# Side-chain recognition between a minibinder and a glutaredoxin domain

The target was a glutaredoxin domain-containing protein from Chloroflexota, possibly represented here by a single domain.

Target sequence: MPLTLVMINRTSGCPQSTLARRILDDLGVDYVEQHYDVDPAVRERLLRWTGFLSIPTLYVADGDPAQPISPPEPITPGTSPRGIDRGSMLTEPSTDQLLAWLRKHGLTRASEWVLG

Starting binder, 75 residues: MSKEEEARKIARKYIRLGKLEKNKRKRYLIFDLLAELLEYEGDKEEYLEEMENVLKDVMGEELAKRFVEEIRKVV

Structure prediction before any mutation:
Amino acid sequence: MPLTLVMINRTSGCPQSTLARRILDDLGVDYVEQHYDVDPAVRERLLRWTGFLSIPTLYVADGDPAQPISPPEPITPGTSPRGIDRGSMLTEPSTDQLLAWLRKHGLTRASEWVLG
Amino acid sequence: MSKEEEARKIARKYIRLGKLEKNKRKRYLIFDLLAELLEYEGDKEEYLEEMENVLKDVMGEELAKRFVEEIRKVV
Repeated sequence: MPLTLVMINRTSGCPQSTLARRILDDLGVDYVEQHYDVDPAVRERLLRWTGFLSIPTLYVADGDPAQPISPPEPITPGTSPRGIDRGSMLTEPSTDQLLAWLRKHGLTRASEWVLG
Repeated sequence: MSKEEEARKIARKYIRLGKLEKNKRKRYLIFDLLAELLEYEGDKEEYLEEMENVLKDVMGEELAKRFVEEIRKVV
């Protein structure tokens, strides 16, 4: 069944989102970008899911890009979702965390992505 | 010299200091981040702090800190 990778970002720029985009592009992983600074529905979902406006937030969907394939695993309210694998969703990952998460969902077979 | 030209000059300096001349991925990331910073309409200090964090994996913690300190002076 085809999966859609969604990345929530902002149009004005974010260093960690720029790194994530470069990784996805270099690995040839298709994705849809959503921007919380221009779409209020995206902003509402991001705030609900992360407790902040934490970007990049990536998730897998299977039809409706507004709906993750499963509810993201809960985190304690007020704690940072940064780098936590929530199943369908991952927020502010390191390079290694992003790669591992992409592999888990079958979105890449790459064993590494190095800046080098 | 424009802010963009000054920032790119600083970037080339740190590309040399970090010995990144042959690393296309790292060079592209550095310039992408600078282009975004120059157009960033929010709190540039917020962007700079996150840029420093990203660049630690690119050029190492000491060079990333120095690079961002120099960039801060021209933006």

The site on the target comprised a loop bearing Ser12, Gly13 and Cys14, a helical stretch from Pro15 to Asp26, and the chain's end around Leu115. The binder faced it mainly with its second and third helices. Each variant carried mutations in the incumbent, the best binder so far, and was compared with it. All structures and effects on binding were computed from a model of the interface, and none was measured.

1. For p.Leu33Val with p.Tyr47Val, predicted binding to the target was lower. In the binder's second helix, Val33 kept the leucine's contacts with target Pro15 and Thr18. In the third helix, Val47 still met target Pro15 but touched Gly13 instead of Cys14. The smaller side chains may have filled the space around the proline less well, though their effects could not be separated.

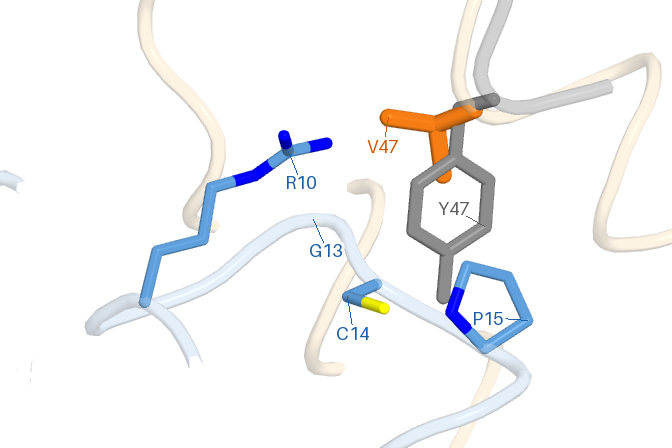
The p.Tyr47Val mutation near target Gly13, Cys14 and Pro15, with the old side chain gray, the new one orange and target residues blue. Throughout, dashed lines are the polar contacts of just the one model drawn; the description keeps to bonds found in a majority of the models.

2. The complex with the p.Leu29Thr variant was predicted to be tighter than the incumbent's. Leu29, in the second helix, had rested against target Leu19, whereas threonine only grazed Leu19 and Arg22. Binder Arg25 also lost contact with target Trp113. The contacts did not explain the gain, and p.Leu29Thr was carried forward.

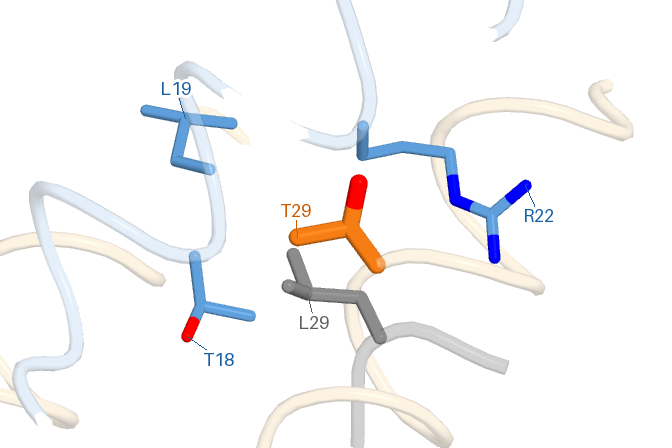
The p.Leu29Thr mutation beside target Thr18, Leu19 and Arg22.

3. Together, p.Tyr28Arg and p.Glu50Asp were expected to make the binder more potent at binding the target. Like the tyrosine, Arg28 in the second helix lay against target Arg22, now with like charges close together, but it added a salt bridge to target Asp26. Asp50, in the third helix, touched target Gln16 as well as Pro15, and binder Asp57 gained a hydrogen bond to target Thr95. Any of these might have helped, and both mutations entered the incumbent.

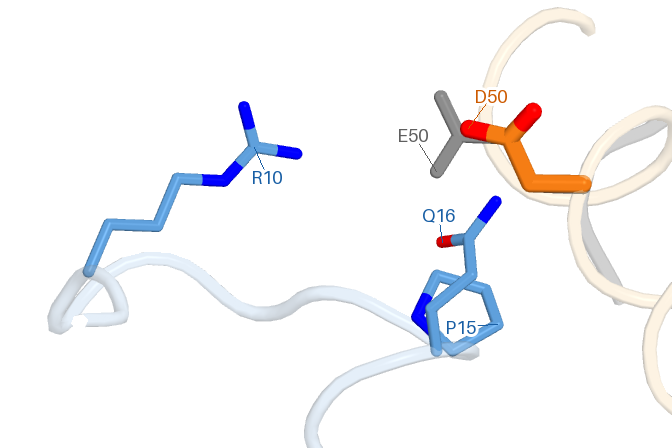
The p.Glu50Asp mutation near target Arg10, Pro15 and Gln16.

4. Relative to the incumbent, p.Asp57Gln was predicted to bind far worse. At this third-helix position, glutamine preserved the hydrogen bonds to target Thr95 and its backbone but lost the packing against that residue. Binder Arg25 also shifted its contacts. The lost packing or negative charge may have mattered, although the change in contacts seemed modest for so large an effect.

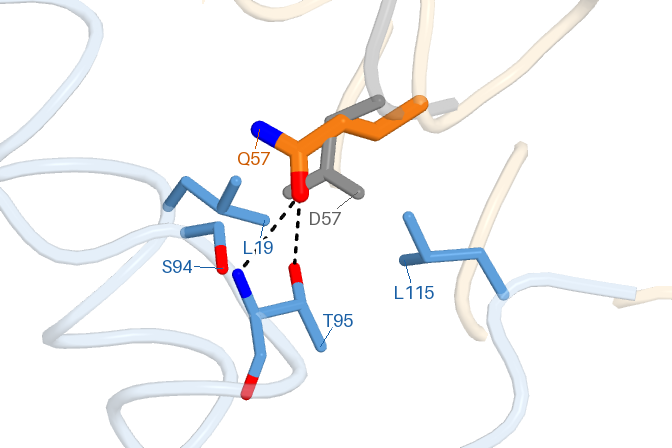
The p.Asp57Gln mutation near target Ser94, Thr95 and Leu115.

5. The variant carrying p.Leu33Ile and p.Glu36Arg showed much poorer computed binding. It could not be placed reliably on the target, so its contacts were unknown. In the incumbent, Leu33 covered target Pro15 and Thr18, while Glu36, a helical turn away, hydrogen-bonded to target Thr18 and the Cys14 backbone. Arginine would be a poor substitute for that hydrogen-bond acceptor, but the differently branched isoleucine may also have contributed.

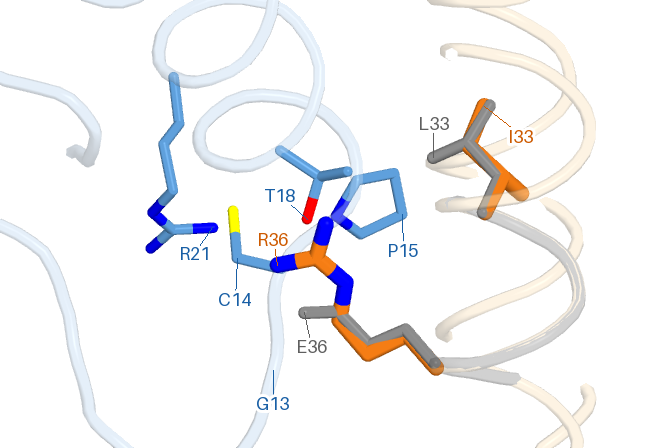
The p.Glu36Arg and p.Leu33Ile mutations laid onto the incumbent's pose, near target Cys14, Pro15 and Thr18.

6. The predicted effect of p.Arg28Glu with p.Leu33Val was weaker binding. Glu28 formed a salt bridge with target Arg22, but gave up the one with Asp26 and brought a like charge near that residue. Val33 still touched target Pro15 and Thr18. Either the exchange of charge partners or the shorter hydrophobic side chain could have been responsible.

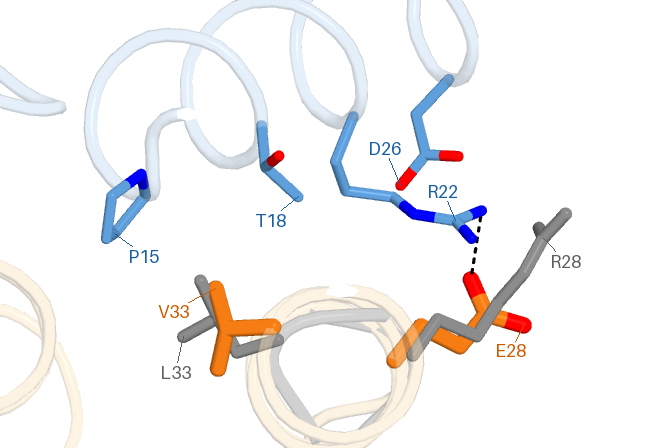
The p.Arg28Glu and p.Leu33Val mutations beside target Pro15, Thr18, Arg22 and Asp26.

7. For p.Tyr47Phe with p.Asp50Phe, modelled binding was far lower. No dependable arrangement of the complex emerged. Tyr47 had lain along target Gly13, Cys14 and Pro15, and Asp50 against Pro15 and Gln16. A ring in place of the small aspartate may have crowded this surface, though loss of the tyrosine hydroxyl could not be excluded as a cause.

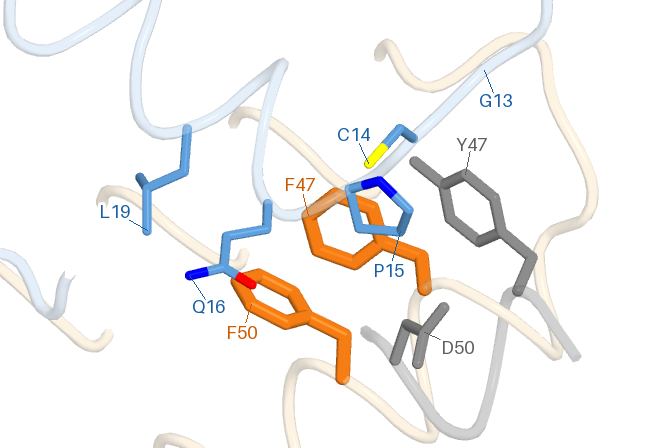
The p.Asp50Phe and p.Tyr47Phe mutations near target Cys14, Pro15 and Gln16.

8. The complex with the p.Asp32Leu variant was predicted to be much looser than the incumbent's. Asp32, in the second helix, had formed a salt bridge with target Arg22, and with leucine the binder's position became uncertain. This single mutation suggested that the arginine needed a charged partner here, a role no hydrocarbon side chain could fill.

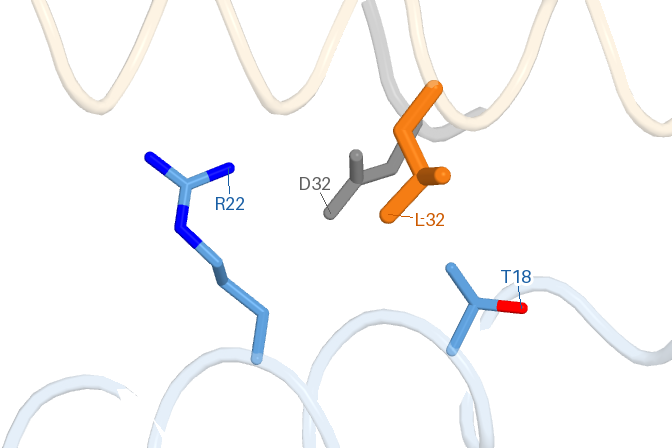
The p.Asp32Leu mutation beside target Thr18 and Arg22.

9. On its own, p.Arg28Glu was expected to make the binder far less potent at binding. Glutamate again paired with target Arg22 while sitting close to the like-charged Asp26. Since binder Asp32 already engaged Arg22, position 28 was probably better spent on Asp26. The contacts did not explain why the loss exceeded that of variant 6.

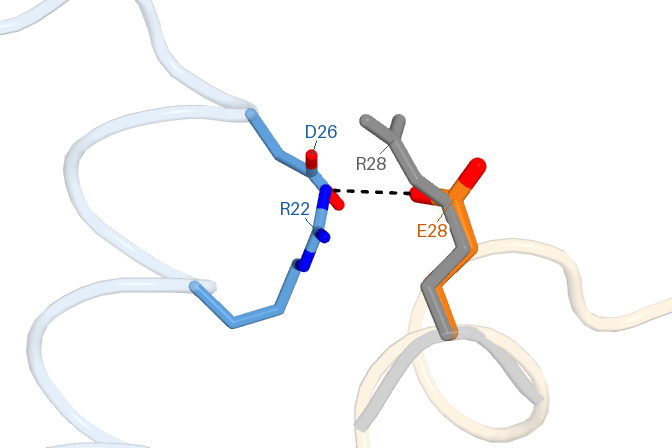
The p.Arg28Glu mutation near target Arg22 and Asp26.

10. Relative to the incumbent, p.Tyr40Phe with p.Asp57Glu was predicted to bind about the same. Phe40, in a binder loop, kept the contact with target Gly13 and added Ser12. Glu57 retained both the hydrogen bonds and the packing at target Thr95, and reached Ser94. Set beside the glutamine result, this hinted that an acid suited position 57, unless the two mutations offset each other. Neither was kept.

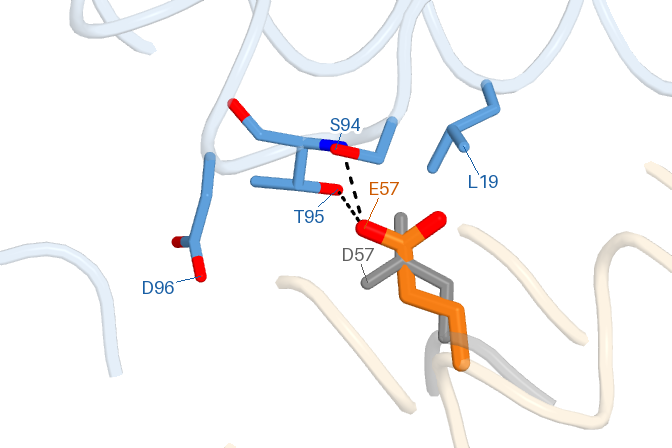
The p.Asp57Glu mutation near target Ser94, Thr95 and Asp96.

11. The p.Leu33Tyr variant showed much poorer predicted binding. Leucine had fitted against target Pro15 and Thr18, whereas the tyrosine variant found no convincing position on the target. A large, rigid ring with a polar tip was probably ill suited to that space.

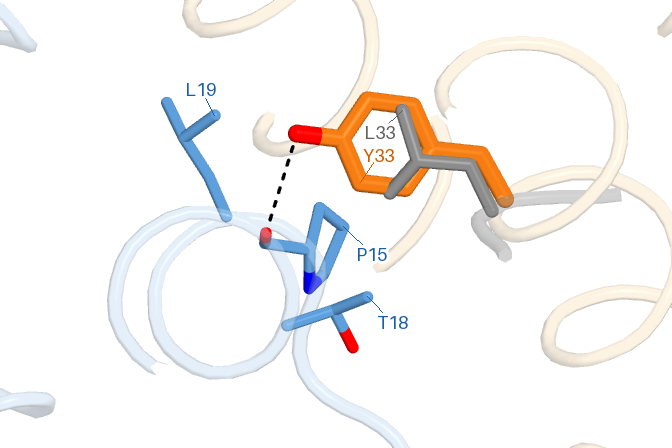
The p.Leu33Tyr mutation beside target Pro15, Thr18 and Leu19.

12. The computed effect of p.Arg25His was stronger binding. Arg25, in the second helix, had lain against target Ile23 and Asp26. Histidine touched target Arg22, Ile23 and Leu115 and hydrogen-bonded to Asp26, so its compact ring seemed to combine broader packing with a polar contact. The gain came even though binder Asp57 lost its hydrogen bonds to target Thr95. This variant became the incumbent.

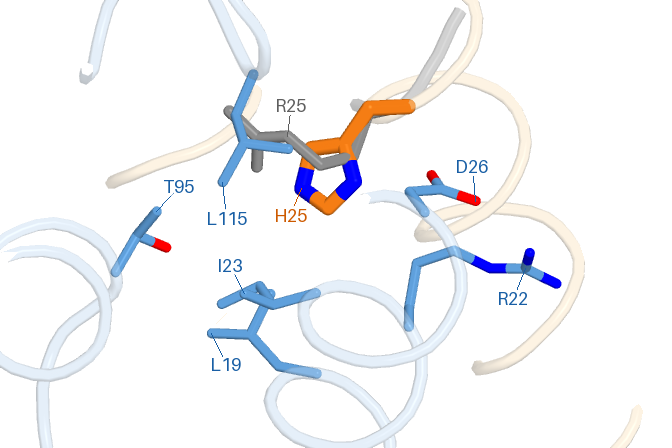
The p.Arg25His mutation among target Arg22, Ile23, Asp26 and Leu115.

13. For p.Arg28His with p.Asp32Glu, predicted binding was far lower. His28 hydrogen-bonded to target Arg22 but offered no salt bridge to Asp26. The longer Glu32 paired with target Arg21 as well as Arg22 and touched Thr18, while binder His25 lost its packing against target Arg22 and Ile23. The added contacts apparently did not make up for those lost, but neither mutation could be singled out.

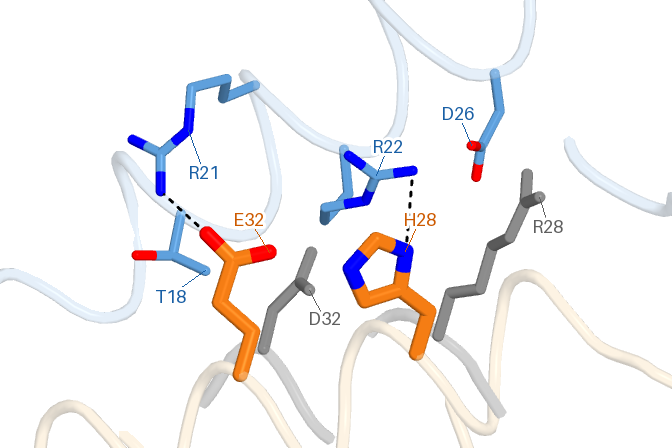
The p.Asp32Glu and p.Arg28His mutations near target Arg21, Arg22 and Asp26.

14. The complex with the p.Leu33Asn variant was modelled as much less tight than the incumbent's. Asparagine kept the contact with target Pro15 but lost Thr18, and binder His25 no longer touched target Arg22. Although close to leucine in size, asparagine is polar. Taken with the tyrosine result, this suggested that position 33 needed both the right shape and a nonpolar surface.

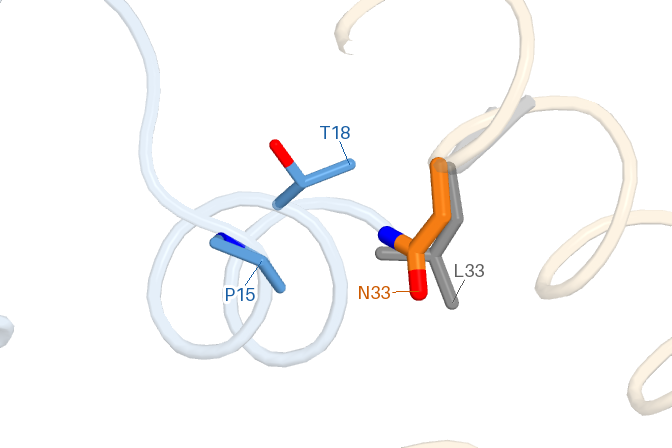
The p.Leu33Asn mutation beside target Pro15 and Thr18.

15. Combining p.Arg28Glu with p.Thr29Leu was expected to leave the binder far less potent at binding. Glu28 again exchanged the salt bridge with target Asp26 for one with Arg22. The restored Leu29 touched target Thr18, Leu19 and Trp113, while binder His25 lost its packing against target Arg22 and Ile23. Glutamate alone had already been costly, so the leucine's share was unclear, but its extra contacts brought no rescue.

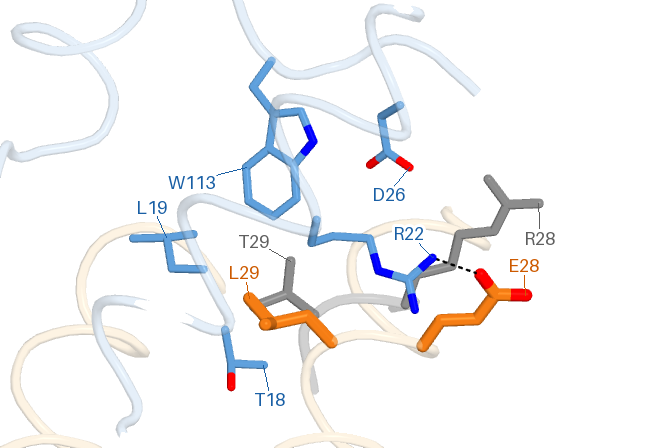
The p.Thr29Leu and p.Arg28Glu mutations near target Leu19, Arg22, Asp26 and Trp113.

16. Relative to the incumbent, p.Asp50Ala with p.Val54Phe was predicted to bind far worse. The modelled pose was too uncertain to yield contacts. Both original third-helix residues had touched target Pro15 and Gln16, and Val54 had also met Leu19. Alanine may have left a gap, phenylalanine may have been too bulky, or both.

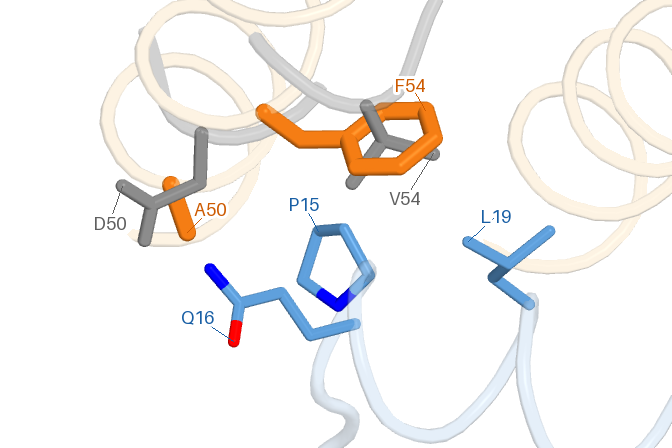
The p.Val54Phe and p.Asp50Ala mutations beside target Pro15, Gln16 and Leu19.

17. The p.Lys26Phe variant showed poorer computed binding. The binder's Lys26, in the second helix, had only brushed target Leu115 and Gly116, whereas phenylalanine lay against Trp113 and Val114. Neighboring His25 gained contacts with target Asp26 and Trp113 but lost those with Arg22 and Ile23. Engaging the target's tail may thus have cost a better fit along its helix.

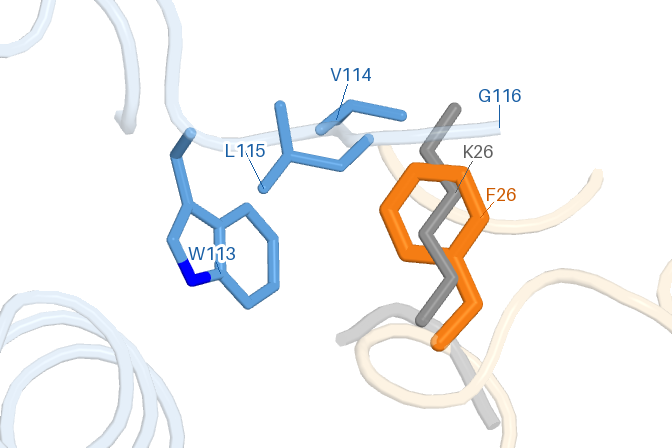
The p.Lys26Phe mutation near target Trp113, Val114, Leu115 and Gly116.

18. The predicted effect of p.His25Asp with p.Tyr47Trp was much weaker binding. Asp25 replaced the hydrogen bond to target Asp26 with a close approach of like charges, and touched Trp113 instead of Arg22, Ile23 and Leu115. Trp47 added target Gly13 to the tyrosine's contacts, but binder Glu36 lost its hydrogen bond to the target's Cys14 backbone. Repulsion and crowding were both plausible causes, and the incumbent stood.

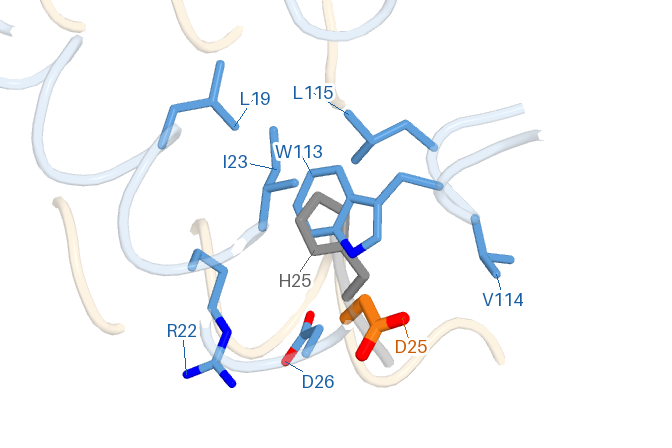
The p.His25Asp mutation near target Arg22, Ile23, Asp26 and Trp113.

The best design overall was variant 12, which carried p.Arg25His, p.Tyr28Arg, p.Leu29Thr and p.Glu50Asp. Its interface was modelled with confidence, and it was predicted to bind far better than the starting binder.

Final sequence: MSKEEEARKIARKYIRLGKLEKNKHKRRTIFDLLAELLEYEGDKEEYLEDMENVLKDVMGEELAKRFVEEIRKVV

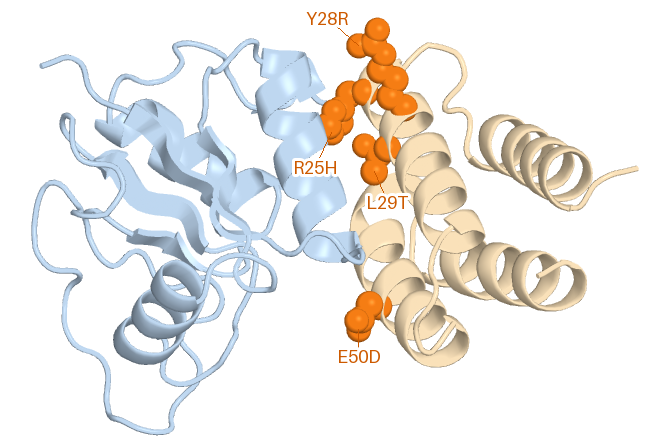
The whole final complex, with the target pale blue, the binder pale orange and the side chains that differ from the start as orange spheres.

Against this target, the predictions favored a binder that matched the charges along the target's helix. Binder Asp32 paired with target Arg22 and Arg28 with target Asp26, while His25 hydrogen-bonded to Asp26 and packed against Ile23 and Leu115. At binder position 29, threonine was preferred to leucine despite making little contact.

They also favored a close fit around target Pro15, supplied by binder Leu33, Tyr47, Asp50, Met51 and Val54. Position 33 did best with the nonpolar leucine. Binder Glu36 provided hydrogen bonds to target Thr18 and the Cys14 backbone, and an aromatic ring at position 40 covered target Ser12 and Gly13. The evidence for positions 36, 40, 47, 50 and 54 came from paired mutations and was less secure, and Met51 was never varied.

The clearest changes to avoid, on these predictions, were glutamate at binder position 28, leucine at 32, tyrosine or asparagine at 33, glutamine in place of the acid at 57, and phenylalanine at 26. Paired mutations further cautioned against an acid at 25, a positive charge at 36, and added bulk on the third helix where it faced target Pro15.